# Notes on a nanobody against an HtrA protease/chaperone

The surface covered by the nanobody combined a short helix, a partly hydrophobic patch on neighbouring strands, and loops bearing arginines. It belonged to an HtrA protease/chaperone from Rubrobacteraceae, and the sequence used may be a single domain.

Target sequence: MPSEVAWRVAGALEERGSVKRGYLGILSQPVHLPSAQSAGLGEGRGGLLVVGVEDGSPAGKGGMLLGDILVSLDATPVADTDELQALLTGGRVGREVPVDVVRGGELQTLRVTIGERG

Starting nanobody: QVQLVESGGGLVQSGDSLRLSCTASGRTFSNYNMGWYRQAPGKRRELVADIFTGGGTIYADSVKGRFTISRDNTKDTVYLQMNSLKPEDTAVYYCNAFTDFYPPDYWGKGTQVTVSS

Here is the predicted structure of the unmutated complex.
Amino acid sequence: MPSEVAWRVAGALEERGSVKRGYLGILSQPVHLPSAQSAGLGEGRGGLLVVGVEDGSPAGKGGMLLGDILVSLDATPVADTDELQALLTGGRVGREVPVDVVRGGELQTLRVTIGERG
Amino acid sequence: QVQLVESGGGLVQSGDSLRLSCTASGRTFSNYNMGWYRQAPGKRRELVADIFTGGGTIYADSVKGRFTISRDNTKDTVYLQMNSLKPEDTAVYYCNAFTDFYPPDYWGKGTQVTVSS
């Protein structure tokens, strides 16, 4: 068969409209940021204190550390775990995205490739 | 570890409602994000709805406004209220439990929903 036809058959087997859930691999808890560290993030912004990083996870490979305070994913502010999980749904699986953390009182931007949850 | 048992599936007509239940046993239910997936013949398993530990929800576009996910942490149970059912909703529906931290998910065995015209 022509290679074009075989390629179309393979493409037709790809699932359409499925939602792929992204995976980062952190355990976190909401915290308030000190006012100096919340400058530019809005009044009363919180973040997610990283209290666990799964070995071999996207977060670990991207350089996230225990004690980091996650404040944004892909330029979207994050203040609680539900927001984080909602942001990990769709669109971003397999993409390298900026992840802003506060580390040692300083804002840092990491590059993290979002994994696919199995 | 968590064990999940779905119930409430069946054969219904287009426009009917069904309510699916999934009861969890084992580790603390309130620490898990819960979800419903479905798989129709010849298709990949797809997300239907999630409910997160904080109560936030998301839905697939195909079910928004018709399906409602909810949870009762005192009964270790997640529900899927399915209204205005269509033949396209015919599938095996699977309950899913997952944490933010570990990559492995827990899955139920599934319950069949068949919607005839």

Numbering runs sequentially along each chain and follows no antibody scheme. All structures and effects on binding described here were computed, not measured.

In the starting model, the first reference, the binder's CDR2 loop lay along the target helix from Asp82 to Thr89. CDR3 reached the strand patch and target Arg117, while binder Tyr37 and Asp50 met target Arg21.

## 1. Asp100Val/Phe101Leu

Asp100Val/Phe101Leu, in CDR3, gave a large predicted loss. Asp100 had hydrogen-bonded to target Gln85, and Phe101 had covered target Ile26, Leu27, Gly52, Val53 and Glu54. The mutant could not be placed reliably. Valine lacks a polar side chain and leucine offers less surface than a ring, so either replacement could have contributed.

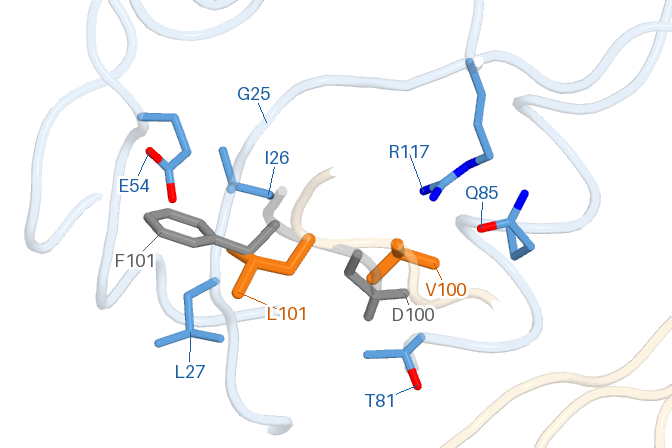
Asp100Val/Phe101Leu, with old side chains in gray, new ones in orange and target residues, including Ile26, Leu27 and Gln85, in blue. Here and below, any dashes link polar atoms that lie close in one sampled model; a bond that most other predictions lack is treated as absent in the text.

## 2. Pro103Asp/Asp105Gln

The Pro103Asp/Asp105Gln mutant scored far below the reference. In CDR3, Pro103 had rested against target Tyr23, and Asp105 had formed a salt bridge with target Arg117. No dependable binding mode emerged, perhaps because the loop gave up a rigid residue and a charge pair together.

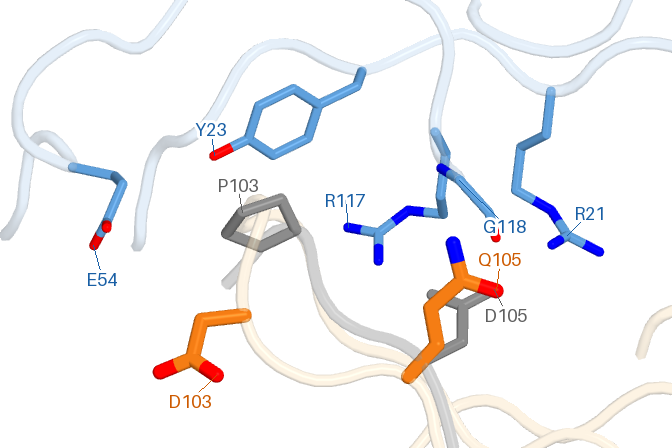
Pro103Asp/Asp105Gln laid onto the reference pose, near target Tyr23 and Arg117.

## 3. Tyr32Leu/Phe98Tyr

Tyr32Leu/Phe98Tyr was expected to enhance affinity and became the reference. Position 32, in CDR1, made no lasting target contact with either side chain. In CDR3, Tyr98 preserved phenylalanine's packing against target Arg21 and Arg117 and added a hydrogen bond to Arg21. The new hydroxyl was a plausible source of the gain, although neither replacement was tested alone.

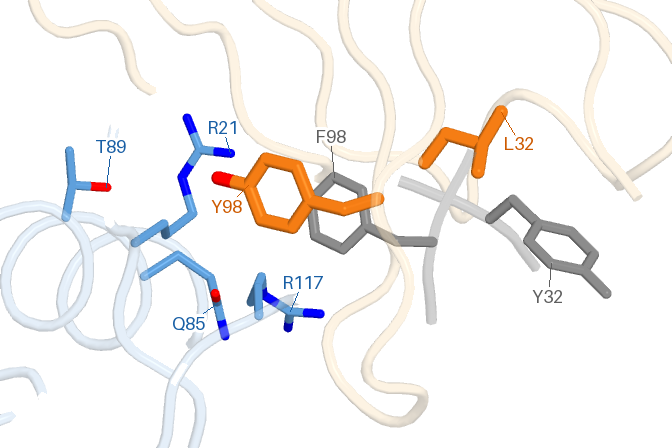
Tyr32Leu/Phe98Tyr with target Arg21, Gln85, Thr89 and Arg117.

## 4. Asp50Phe

Asp50Phe, in CDR2, was predicted to be very harmful. The aspartate had formed a salt bridge with target Arg21, and the mutant had no trustworthy placement. Putting a bulky, neutral ring at this polar site may have caused crowding as well as removing the charge.

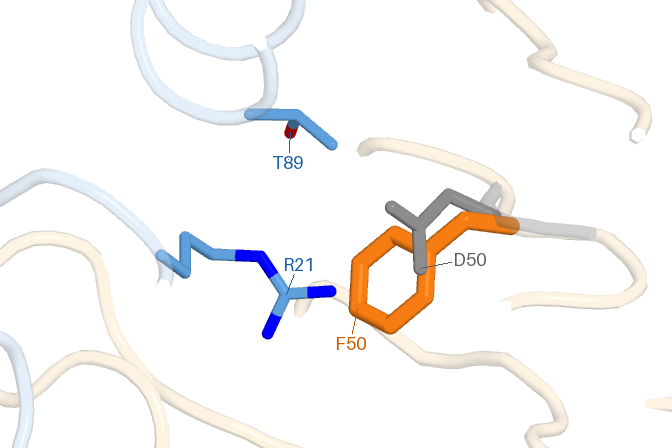
Asp50Phe superimposed on the reference pose, beside target Arg21 and Thr89.

## 5. Gly54Leu

Gly54Leu scored about level with the reference and was not retained. This CDR2 position kept its backbone hydrogen bond to target Asp82, and leucine added packing against target Asp80 and Asp82. Backbone bonds appeared elsewhere, but target Arg21 lost its salt bridge to binder Asp50 and its hydrogen bond to binder Tyr98. The gains and losses may have cancelled.

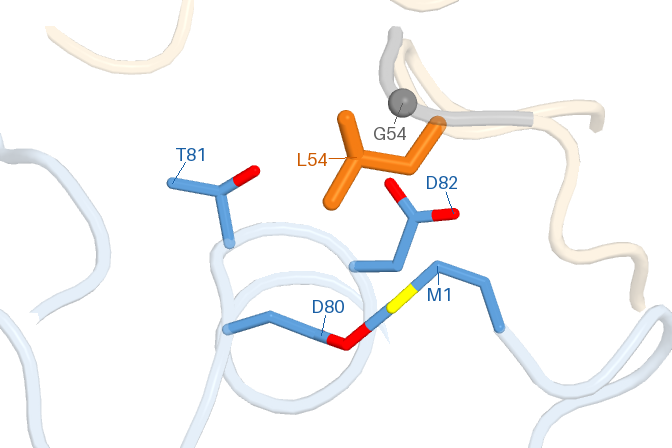
Gly54Leu beside target Asp80, Thr81 and Asp82.

## 6. Ile58Pro/Tyr102Phe

A large predicted loss followed Ile58Pro/Tyr102Phe. In CDR2, Ile58 had leaned on target Thr89, whereas proline made no persistent contact. In CDR3, Phe102 kept tyrosine's packing against target Glu54 and its backbone bond to target Arg117. Proline, which can distort a strand, seemed the likelier cause, but a role for the missing hydroxyl could not be excluded.

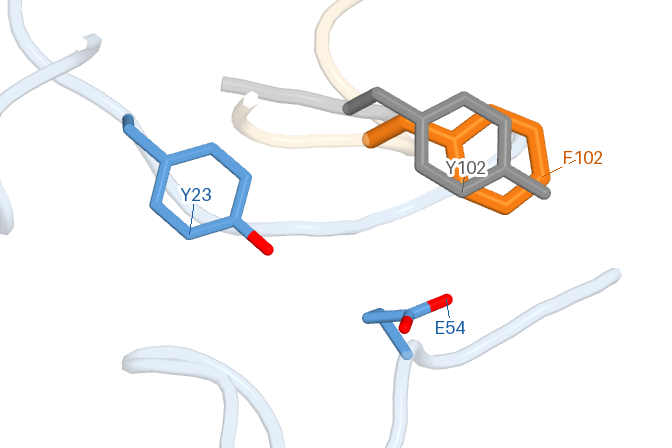
Tyr102Phe with target Tyr23 and Glu54.

## 7. Gly56Lys/Thr99Ile

Gly56Lys/Thr99Ile scored above the reference, and both replacements were carried forward. Lys56, in CDR2, retained the backbone bond to target Asp82 and added packing against Asp82 and Ala86, where a long, positive side chain plausibly suited the acidic end of the helix. Ile99, in CDR3, lost threonine's backbone bond to target Arg117.

The pose also shifted: binder Asp100 moved from target Gln85 to Leu27, and binder Ile58 left target Thr89. The gain could not be assigned to either replacement alone.

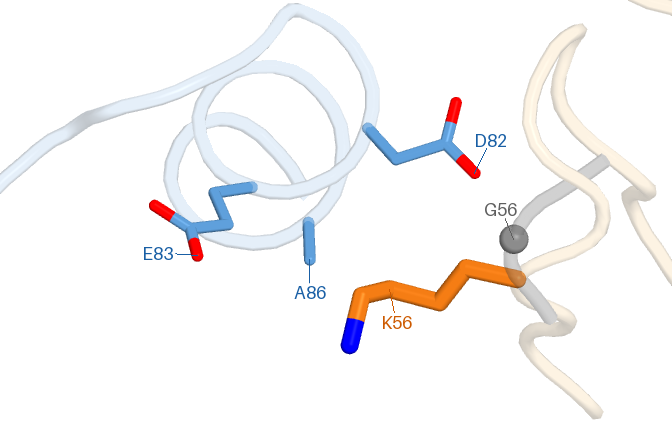
Gly56Lys alongside target Asp82, Glu83 and Ala86.

## 8. Tyr98Asn/Phe101Leu

Tyr98Asn/Phe101Leu was expected to reduce affinity sharply. In the shifted reference, Tyr98 hydrogen-bonded to target Gln85 and lay against Gln85 and Arg117; asparagine only grazed Arg117. Phe101 had sat among target Ile26, Leu48, Thr81, Leu84, Gln85 and Leu88, with backbone bonds to Gly25 and Ile26. Leucine reached just Gln85, Leu88 and Arg117. The smaller side chains apparently could not fill the space left by the two CDR3 rings.

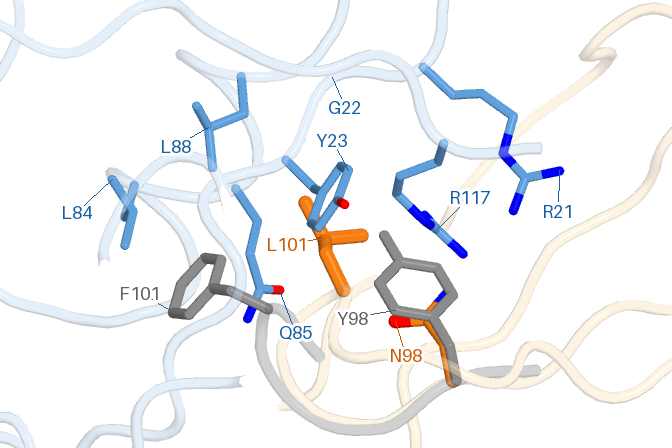
Tyr98Asn/Phe101Leu among target Arg21, Leu84, Gln85, Leu88 and Arg117.

## 9. Gly54Asp/Tyr98Gly

With Gly54Asp/Tyr98Gly, the design scored far below the reference. Gly54 had bonded through its backbone to target Asp82, and Tyr98 had engaged target Gln85 and Arg117. The mutant's position was too uncertain for contacts to be read. Repulsion between the new aspartate and target Asp82 was one possible cause, and removal of the tyrosine ring another.

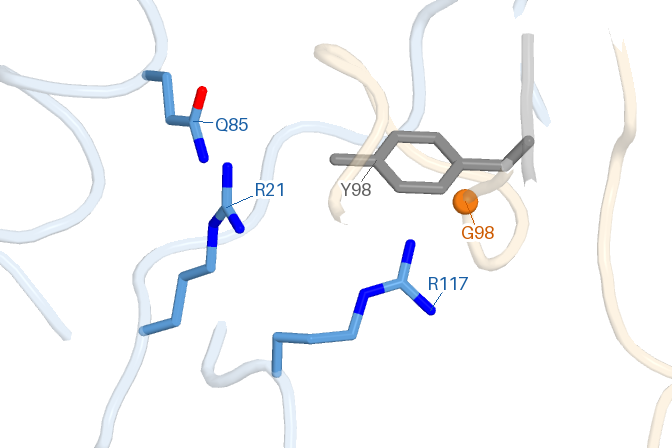
Tyr98Gly with target Arg21, Gln85 and Arg117.

## 10. Tyr102His

Tyr102His was predicted to be harmful. The tyrosine had spread across target Gly25, Ile26, Leu27 and Glu54, while histidine kept only the backbone bond to target Arg117. Its smaller, more polar ring probably covered the strand patch less well. New hydrogen bonds from binder Ile99 and Asp100 did not make up the difference.

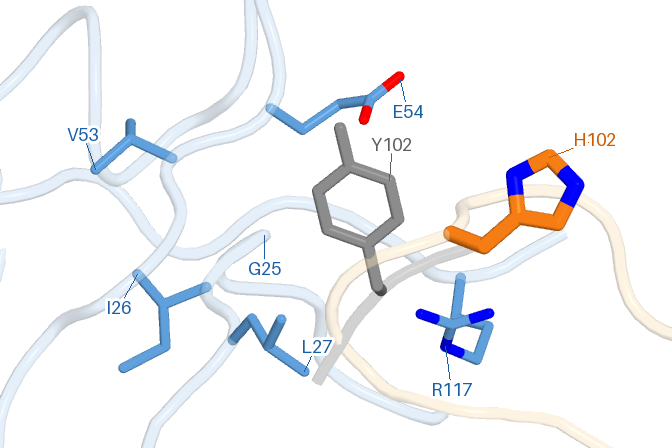
Tyr102His near target Gly25, Ile26, Leu27 and Glu54.

## 11. Lys56Arg/Asp100Gly

Lys56Arg/Asp100Gly brought a steep predicted loss. Lys56 had lain against target Asp82 and Ala86, and Asp100 had touched target Leu27 and hydrogen-bonded to Ser28 and Gln85. The modelled complex was unreliable. Arginine preserved the charge at 56, so suspicion fell more on glycine, which removed a side chain and may have loosened CDR3, but the two effects were not separated.

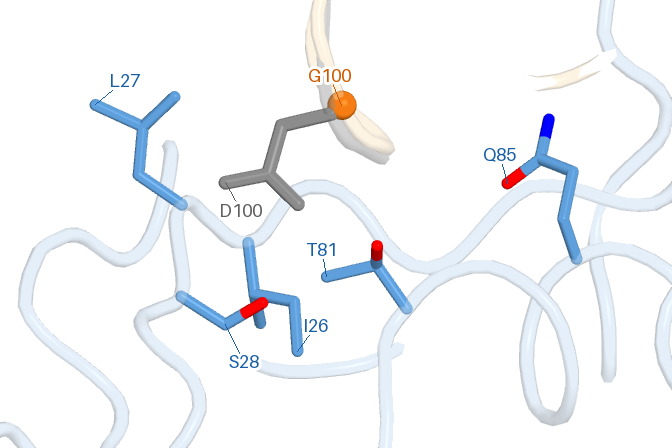
Asp100Gly with target Leu27, Ser28 and Gln85.

## 12. Lys56Gly/Asp100Asn

Lys56Gly/Asp100Asn was expected to weaken binding greatly. Restoring glycine at 56 preserved the backbone bond to target Asp82 but removed the side-chain packing on the helix. Asn100 rested against target Thr81, without aspartate's bonds to target Ser28 and Gln85. Both positions gave up contacts, so either could have driven the result.

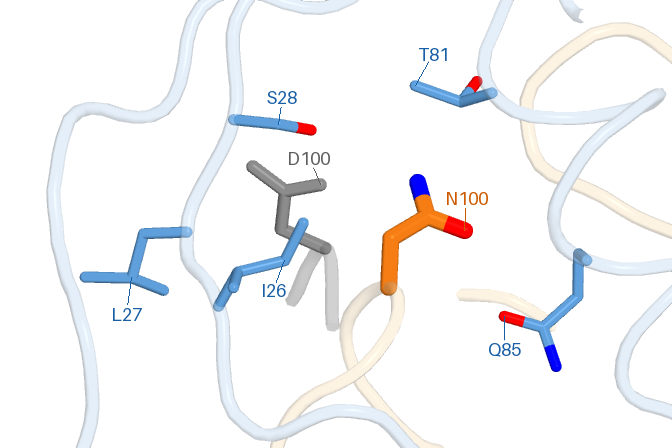
Asp100Asn near target Ser28, Thr81 and Gln85.

## 13. Tyr102Pro

The Tyr102Pro mutant scored below the reference. Proline only brushed target Tyr23 and Arg117, losing tyrosine's coverage of the strand patch and its backbone bond to Arg117, and the pose shifted. Together with the histidine result, this suggested that the site favored a large aromatic ring, though proline may also have reshaped the loop.

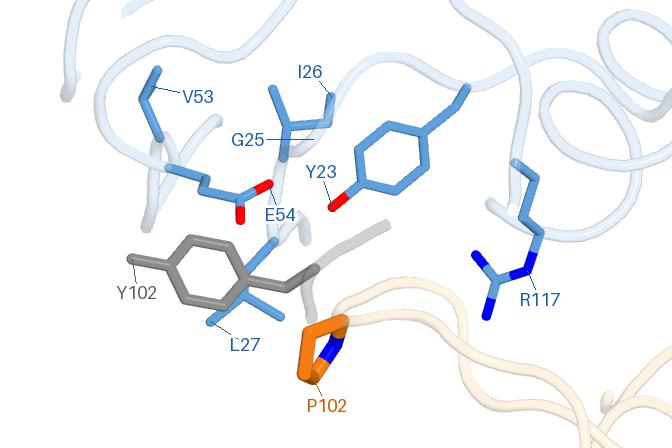
Tyr102Pro with target Tyr23, Leu27, Glu54 and Arg117.

## 14. Lys56Asn

For Lys56Asn, the predicted loss was large. Asparagine still touched target Asp82 and kept the backbone bond to it, but no longer reached target Ala86. This single replacement showed that lysine mattered in this background, presumably through its length, its positive charge near target Asp82 and Glu83, or both.

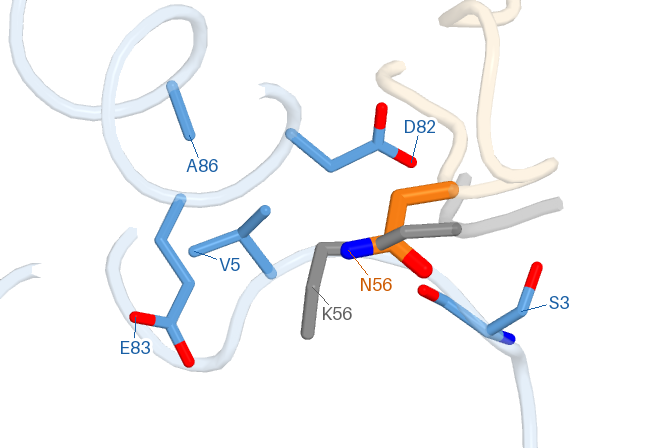
Lys56Asn beside target Asp82, Glu83 and Ala86.

## 15. Pro104Tyr

Pro104Tyr, in CDR3, produced a predicted gain and became the new reference. Proline had made no stable target contact, and tyrosine only skimmed target Arg117 and Gly118, so direct contacts explained little.

The pose shifted, giving backbone bonds from binder Ile99 to target Arg117 and from binder Phe101 to target Tyr23, while other contacts, including binder Leu47 with target Val19, were lost. Releasing proline's constraint may have let the loop settle differently.

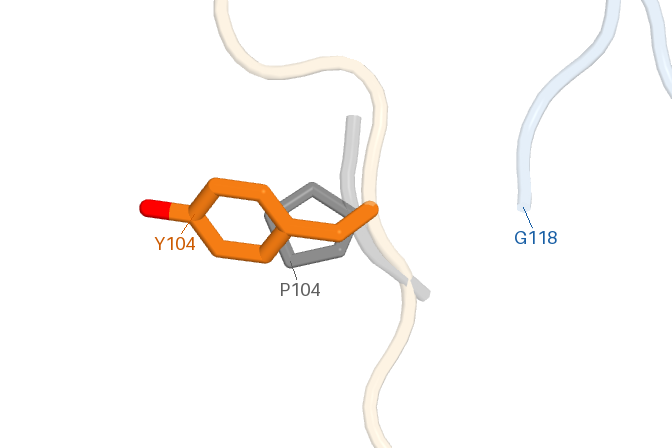
Pro104Tyr near target Gly118, with the previous binder laid onto the new pose.

## 16. Asp100Trp

Asp100Trp was predicted to be strongly harmful. Aspartate had rested on target Gln85, with a backbone bond to target Arg117. Tryptophan kept both, added packing against target Thr81, Leu84 and Leu88, and bonded to the backbone of target Ile26. Binder Tyr98 lost its hydrogen bond to target Gln85, but the contacts did not readily explain so large a drop.

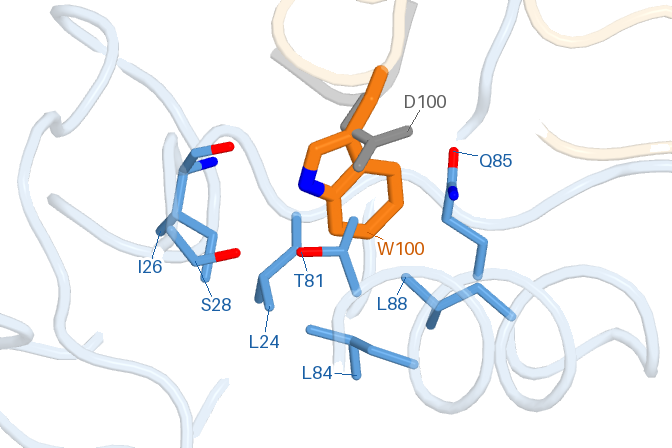
Asp100Trp among target Ile26, Thr81, Leu84, Gln85 and Leu88.

## 17. Phe52Leu/Ile58Phe

Phe52Leu/Ile58Phe, both in CDR2, scored far below the reference. Phe52 had spanned target Asp82, Gln85 and Ala86, whereas leucine reached only Asp82. Phe58 lost isoleucine's contact with target Thr89. The pose moved, and binder Lys56 came away from target Ala86, suggesting that the new pair fitted the helix poorly.

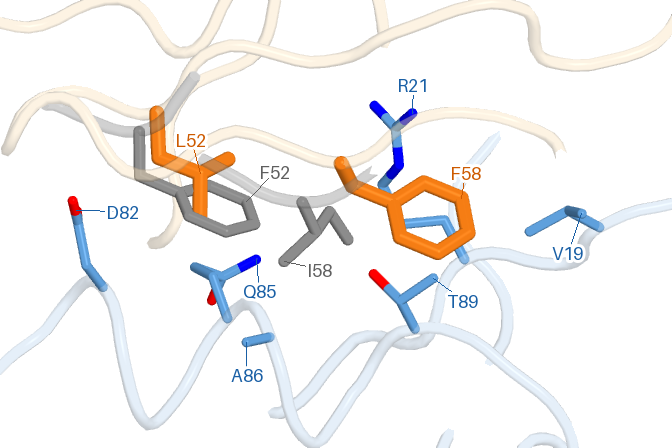
Phe52Leu/Ile58Phe with target Asp82, Gln85, Ala86 and Thr89.

## The final design and what the target favored

The best design was mutant 15, which carried Tyr32Leu/Gly56Lys/Phe98Tyr/Thr99Ile/Pro104Tyr. It scored far above the starting nanobody, and its interface was predicted with confidence.

Final nanobody: QVQLVESGGGLVQSGDSLRLSCTASGRTFSNLNMGWYRQAPGKRRELVADIFTGGKTIYADSVKGRFTISRDNTKDTVYLQMNSLKPEDTAVYYCNAYIDFYPYDYWGKGTQVTVSS

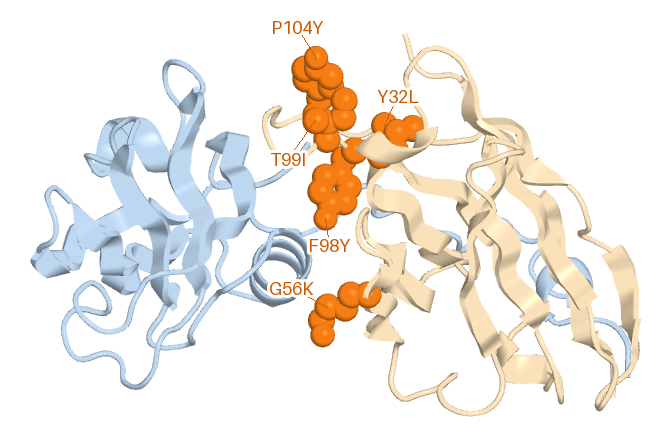
The final complex, with the target in pale blue, the binder in pale orange and side chains that differ from the start as orange spheres.

Along the target helix, the predictions favored a CDR2 that offered backbone hydrogen bonds from positions 54 to 56 to target Asp82. They preferred a long, positive lysine at 56, with the pairing of aromatic Phe52 and aliphatic Ile58 left intact.

At the target's arginines, they favored acidic and aromatic partners: binder Asp50 for Arg21, binder Asp105 for Arg117, and binder Tyr98 against both. Around the strand patch, they preferred large rings at binder 101 and 102. The supporting loop fared best with aspartate at 100, tyrosine at 104 and its backbone bonded to target Arg117.

The predictions argued against a bulky neutral ring at binder 50, a short neutral side chain at 56, tryptophan at 100, and histidine or proline at 102. On evidence from paired replacements only, they also disfavored shrinking the rings at 52, 98 or 101, placing proline at 58, or exchanging Pro103 and Asp105. Extra hydrophobic contact alone brought no predicted gain at 54 or 100; the favored binder combined aromatic coverage with charges that complemented the target.